Nanobody substitutions against an Aquimarina lipocalin-like domain-containing protein

Target sequence: MKKSFLVCFLLTTLMLVSCGSDDDGGINNSLIGTWKLTNAAEGDGTPIMLLDCEENTTFTFTENMFTRRSFEANQDRTDCLPVEESTATYRTNGNLIELLDADGNVIVPTESQLSFAVAADVMTIRDTDPGTGNVVLELVFARQ

Starting nanobody, numbered sequentially along the chain: EVQLVESGGGLVQAGGSLRLSCVASGIDFRFSWLAWYRQPPGNERDWVATIGFRYTYYADSVKGRFTVSRDNAKNTLYLQMNSLEPEDTATYYCWDYFNLIWGQGTLVTVSS

The predicted pose of the binder on its target:
Amino acid sequence: MKKSFLVCFLLTTLMLVSCGSDDDGGINNSLIGTWKLTNAAEGDGTPIMLLDCEENTTFTFTENMFTRRSFEANQDRTDCLPVEESTATYRTNGNLIELLDADGNVIVPTESQLSFAVAADVMTIRDTDPGTGNVVLELVFARQ
Amino acid sequence: EVQLVESGGGLVQAGGSLRLSCVASGIDFRFSWLAWYRQPPGNERDWVATIGFRYTYYADSVKGRFTVSRDNAKNTLYLQMNSLEPEDTATYYCWDYFNLIWGQGTLVTVSS
Repeated sequence: MKKSFLVCFLLTTLMLVSCGSDDDGGINNSLIGTWKLTNAAEGDGTPIMLLDCEENTTFTFTENMFTRRSFEANQDRTDCLPVEESTATYRTNGNLIELLDADGNVIVPTESQLSFAVAADVMTIRDTDPGTGNVVLELVFARQ
Repeated sequence: EVQLVESGGGLVQAGGSLRLSCVASGIDFRFSWLAWYRQPPGNERDWVATIGFRYTYYADSVKGRFTVSRDNAKNTLYLQMNSLEPEDTATYYCWDYFNLIWGQGTLVTVSS
């Protein structure tokens, strides 16, 4: 029975899993999109409170461009105003993000290990203990 | 206005020490990765050190002599430079990874 059809038509227990049977599996870049900062946490899960306007922060990834959009409170703290956004060219190497200058040269060296992870509609930027591999602090973003 | 301002550069004899500071205004460091670069006269800008949220990373040429640190409450990045050598002569720049901005630089001259 299970040998015959390992197709997306299996048992109902897998119906909630996205059965991307017609996903070609080759060009799915899960990082692409706009991501909004939702929280920060220590590696043990202890929450770090976001300050004024930080929750409006977005990271946007296209195929090759990274854009940060940030906000700060106005003088009387009645509104969050955009800070001038910045854009860089990027590429990924496994779970690492590399930033590039205008000439296409890597400006973030391998030793800096700027790391990300994506799971469904959650993206994290991580600081990892190089000795143990444990996450020690992370920023958590939700897909928009 | 968004800017990074380095300070603490100057003339120092070989074997001496300096501490550089980089202060942000108009933006906040607390959730960014930060780095020091240097540009020796007539040369390209070279990576010196990076500090993530907590961990530090160093170019081989400065390991054991330089220490990068941050004080998020003061919105400041530091570089402690010890056992300075003439080849450490350069303009030193700070860089904010997520805000994608360079400082203006501070000159360090190490005389023999």

All structures and binding effects described here were computed, and none was measured.

Step 1. R54N, F98D and N99Y were examined together. Binder R54 in CDR2 had formed a salt bridge with target E42. In CDR3, F98 had rested against target F59, R68, L114 and I125, and N99 had hydrogen-bonded to R68 and S86. Predicted binding was greatly diminished, and the starting design remained the reference. No reliable pose emerged. Losing a salt bridge and placing a carboxylate among largely hydrophobic residues were both plausible causes.

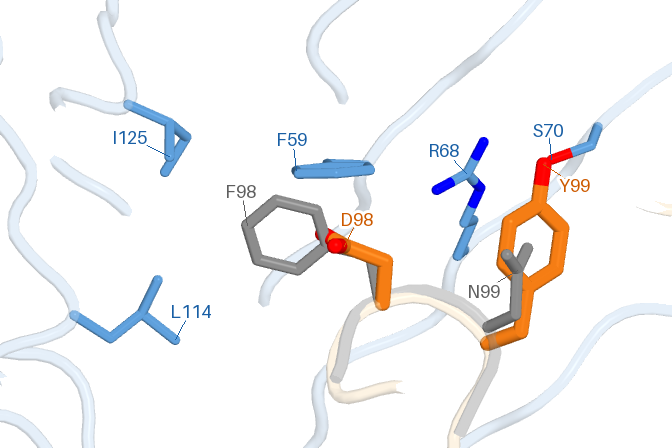
F98D and N99Y overlaid on the earlier pose near target F59, R68 and L114, with old side chains gray, new ones orange and target residues blue. The close-ups each come from a single predicted structure, whose polar contacts are dashed; the text counts only contacts that most of the models share.

Step 2. W33T and L100I replaced a CDR1 tryptophan lying against target S112, Q113, L114 and D127, and a CDR3 leucine touching F66, S86, T87 and A88. In this variant, predicted binding was stronger, and it became the reference. Binder T33 hydrogen-bonded to target D127, while I100 kept the leucine's partners. A small hydroxyl side chain may have suited the aspartate better than a bulky ring, although neither substitution was tested alone.

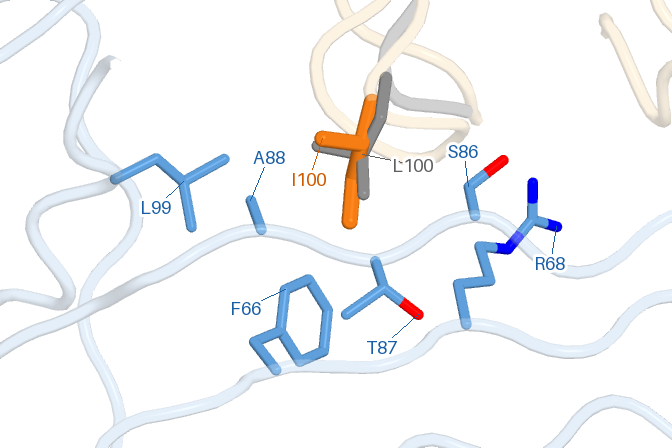
L100I beside target F66, S86, T87 and A88.

Step 3. Y55S, F98Y and I100K were evaluated together. Binder Y55 in CDR2 had contacted target D127, D129, P130 and V136, F98 had touched F59, L114 and L139, and I100 had sat by F66 and A88. The prediction was strongly unfavorable, so the reference stayed. The variant could not be placed reliably. Adding a hydroxyl and a charge at hydrophobic CDR3 contacts may have been costly, but the effects could not be separated.

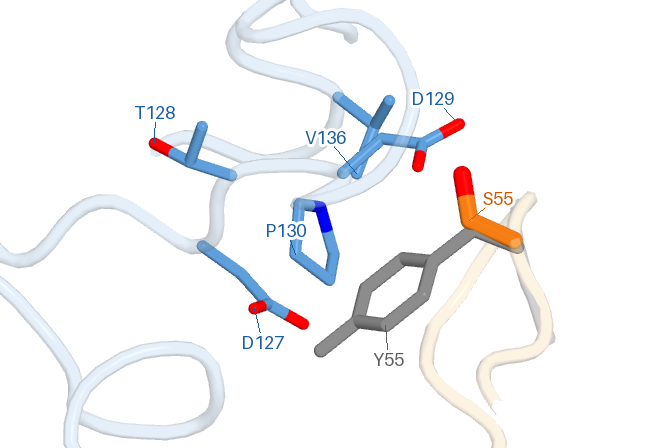
Y55S overlaid on the earlier pose near target D127, D129, P130 and V136.

Step 4. R54L removed the binder arginine that paired with target E42 and touched V136. Following this substitution, predicted binding was sharply reduced, and R54 was kept. The model found no dependable pose. Leucine cannot balance a glutamate's charge, which suggested that the salt bridge helped anchor the nanobody.

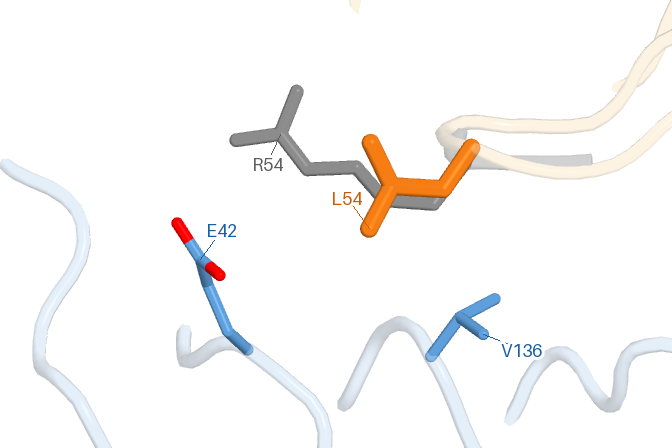
R54L overlaid on the earlier pose beside target E42 and V136.

Step 5. Here D28G and N99G were examined. Binder D28 in CDR1 had formed a salt bridge with target R68 but lay near the like-charged E54, and N99 had hydrogen-bonded to R68 and S86. Predicted binding was essentially unaffected, and the reference was retained. The glycines made little contact, while binder S32 and D96 took up polar interactions with target R68, perhaps compensating.

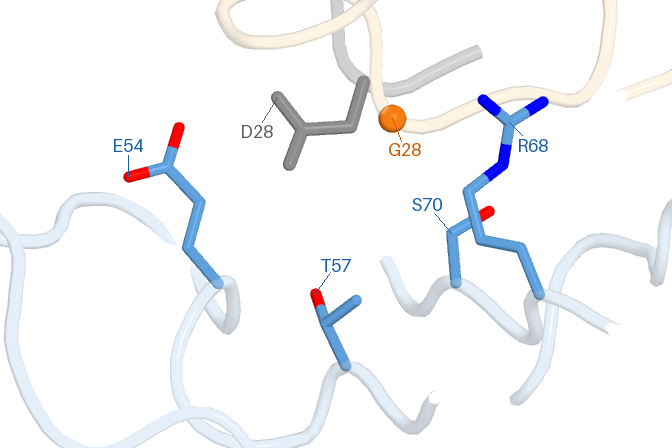
D28G near target E54, R68 and S70.

Step 6. D28A replaced the same binder aspartate, between target R68 and E54, on its own. In the D28A variant, binding was predicted to be stronger, making it the reference. The A28 backbone hydrogen-bonded to target E84, and binder I27 settled against that residue too. Removing a negative charge probably let CDR1 approach this acidic area. Glycine had also removed it, but its flexibility or the accompanying N99G may have offset any benefit.

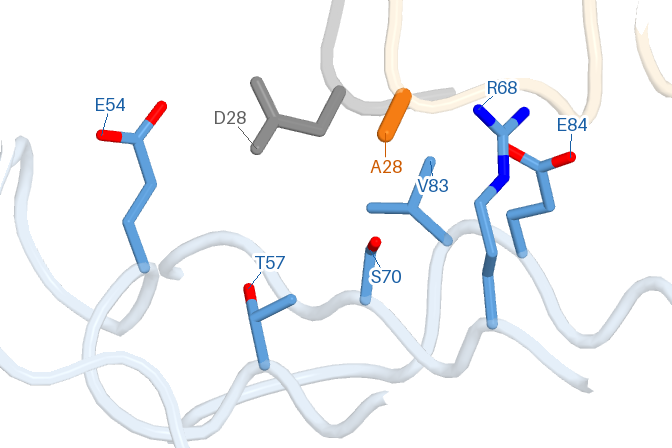
D28A near target E54, R68 and E84.

Step 7. F53Y, Y97F and F98W were evaluated as a set. Binder F53 in CDR2 had touched target I48 and L137, and Y97 in CDR3 had touched L99, I107 and P109. F98 had lain among F66, R68, S86, T87, A88 and L99. The predicted effect was unfavorable, and none was carried forward. Y53 met target E42 and I48, F97 met L99, P109 and L114, and W98 reached F59, F66, R68 and L114. Binder R54 and Y55 lost contact with target V136 and P130 respectively, but no single cause stood out.

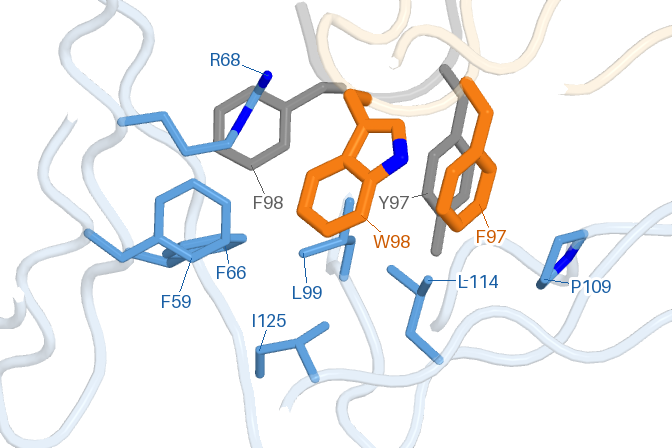
F98W and Y97F among target F59, F66, R68, L99, P109 and L114.

Step 8. Y55S alone removed the binder ring lying against target D129, P130 and V136. Following it, predicted binding was about the same, and the reference stood. The pose shifted, leaving S55 only grazing target E42 and V136, while binder F31 exchanged L137 for A40, L50 and E54. The ring appeared dispensable, which pointed toward the CDR3 substitutions as the problem in step 3.

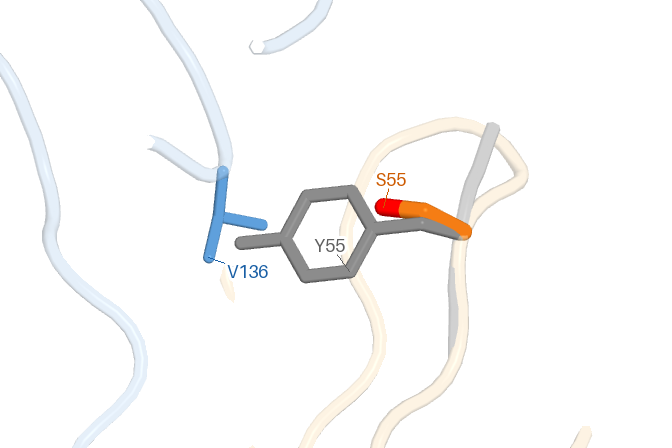
Y55S near target V136, with the old binder overlaid on the new pose.

Step 9. Here N99Y was examined, replacing a binder asparagine that hydrogen-bonded to target E84 and S86. Predicted binding was diminished by it, so N99 stayed. Y99 leaned on S86 without either hydrogen bond, and binder I27 and A28 lost their hold on E84. Since glycine had been tolerated in step 5, bulk was a likelier problem than the missing amide.

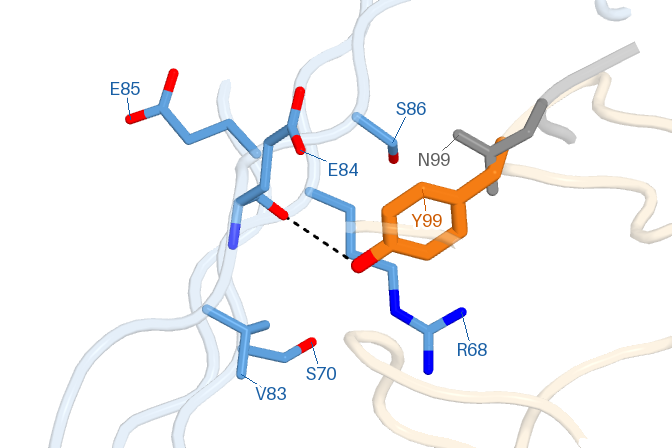
N99Y beside target R68, E84 and S86.

Step 10. Y57T and F98W changed a CDR2 tyrosine touching target E111, P130 and G131, and the phenylalanine near F66, R68 and L99. In this variant, computed binding was weaker, and the reference was kept. Binder T57 barely reached the target, W98 contacted F59, F66, R68 and L114, and I27 left target E84. The lost ring at binder position 57 may have outweighed anything the tryptophan offered.

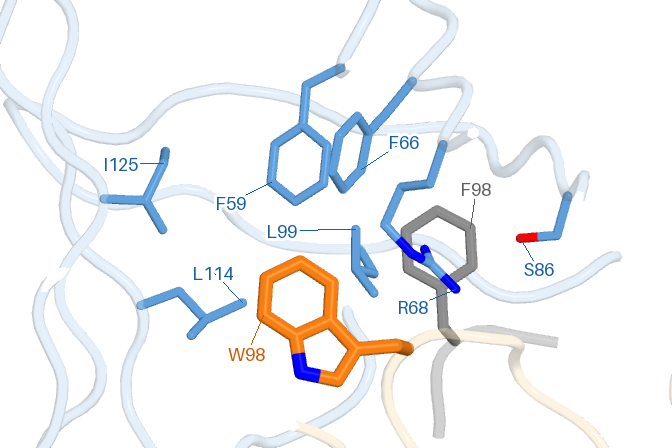
F98W among target F59, F66, R68 and L114.

Step 11. F31L, F53Y and F98W were evaluated together. Binder F31 in CDR1 had touched target L137 and L139, F53 had touched I48 and L137, and F98 had sat near F66, R68 and L99. The prediction was favorable, and this variant became the reference. In a shifted pose, W98 nestled among target F59, F66, I97, L114 and I125 and hydrogen-bonded to D127. L31 met E54, Y53 met E42 and I48, and framework Y37 gained a hydrogen bond to target Q113. Tryptophan offers both a broad nonpolar face and an NH donor, but it had not achieved this fit in steps 7 or 10. The smaller L31 may have allowed the shift, though it was never isolated.

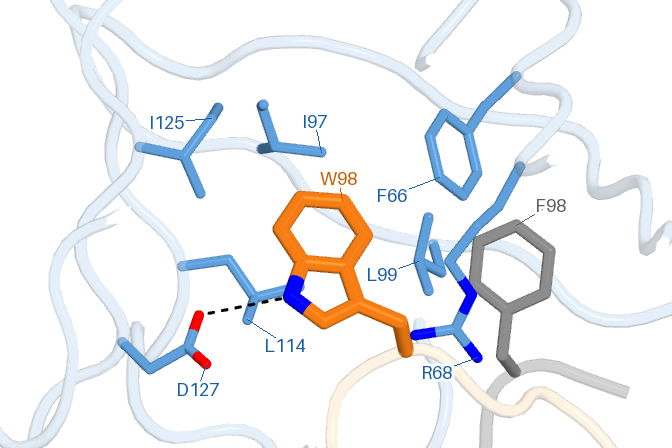
F98W among target F66, I97, L114, I125 and D127.

Step 12. T33V and Y57V replaced the binder threonine hydrogen-bonded to target D127 and the tyrosine now against D129 and V136. Following them, predicted binding was largely unaltered, and neither was adopted. V33 touched target D127, V136 and L137, V57 kept D129, and binder T50 and Y55 gained contacts with D129. These additions may have balanced the lost hydroxyl and ring.

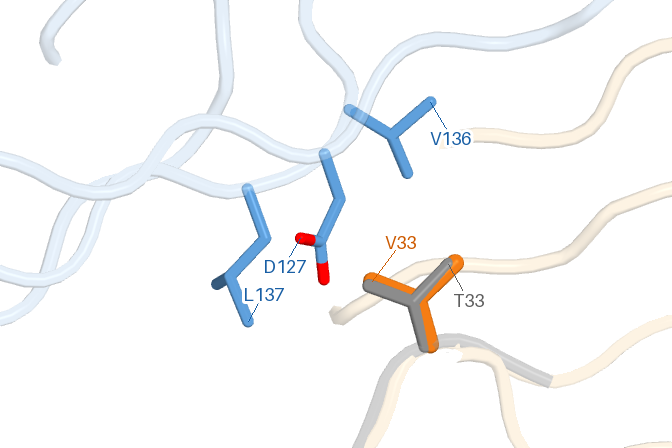
T33V beside target D127, V136 and L137.

Step 13. Y55S was examined in the new pose, where binder Y55 touched target E42 and hydrogen-bonded to D44. Predicted binding was again little affected, and the reference stayed. S55 only brushed target V136, so the tyrosine's contacts seemed to contribute little in either pose.

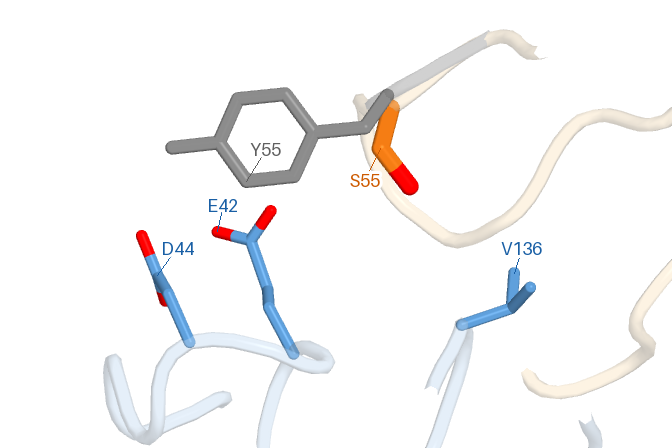
Y55S near target E42, D44 and V136.

Step 14. G26L, R54Y and Y97F changed a CDR1 glycine skimming target V83 and E84, the arginine paired with E42, and a tyrosine hydrogen-bonded to Q113 and the T128 backbone. In this variant, predicted binding was weaker, and it was set aside. Binder L26 added little, Y54 contacted target E42 without a salt bridge, and F97 touched L114 and D127 but lost both hydrogen bonds. Either polar loss could have been responsible.

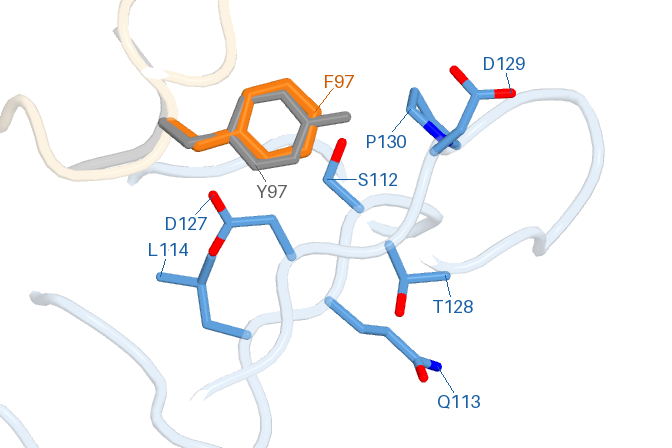
Y97F near target Q113, L114, D127 and T128.

Step 15. L31F, T33W and W98F, all returns to starting residues, were evaluated together. Binder L31 had touched target E54, T33 had hydrogen-bonded to D127, and W98 had occupied the hydrophobic site around F59, I97 and I125. The prediction was strongly unfavorable, and the reference was retained. The pose moved, with F31 against target A40, I48, L137 and L139, and W33 against L114 and D127. F98 touched F66, R68 and S86, losing most of the tryptophan's partners. The larger CDR1 rings may have kept CDR3 from seating fully.

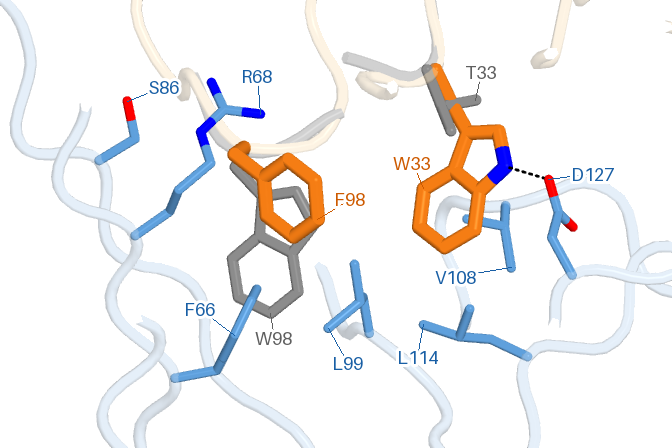
W98F and T33W near target F66, R68, L114 and D127, with the old binder overlaid on the new pose.

The best design came from step 11, carried D28A, F31L, W33T, F53Y, F98W and L100I, and was predicted to bind far better than the start.

Final sequence: EVQLVESGGGLVQAGGSLRLSCVASGIAFRLSTLAWYRQPPGNERDWVATIGYRYTYYADSVKGRFTVSRDNAKNTLYLQMNSLEPEDTATYYCWDYWNIIWGQGTLVTVSS

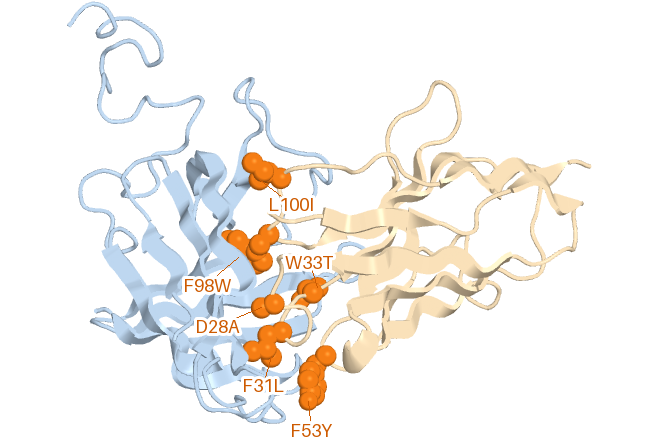
The final complex, with the target pale blue, the binder pale orange and side chains differing from the start as orange spheres.

The predictions favored a large aromatic residue at binder position 98, against target F59, F66, I97, L114 and I125. Tryptophan served best when accompanied by L31 and Y53. They also favored arginine at binder 54 for target E42, a small side chain at 33 beside D127, and alanine at 28 near E84. The best design kept tyrosine at binder 97 for target Q113 and T128, and an aliphatic residue at 100 for A88, L99 and I107. Binder position 55 tolerated serine, while shrinking 57 gave mixed results. The predictions argued against losing the charge of R54 or placing tyrosine at 99. From combined substitutions only, they also disfavored charges at 98 or 100, phenylalanine at 97, and bulky rings at 31 and 33.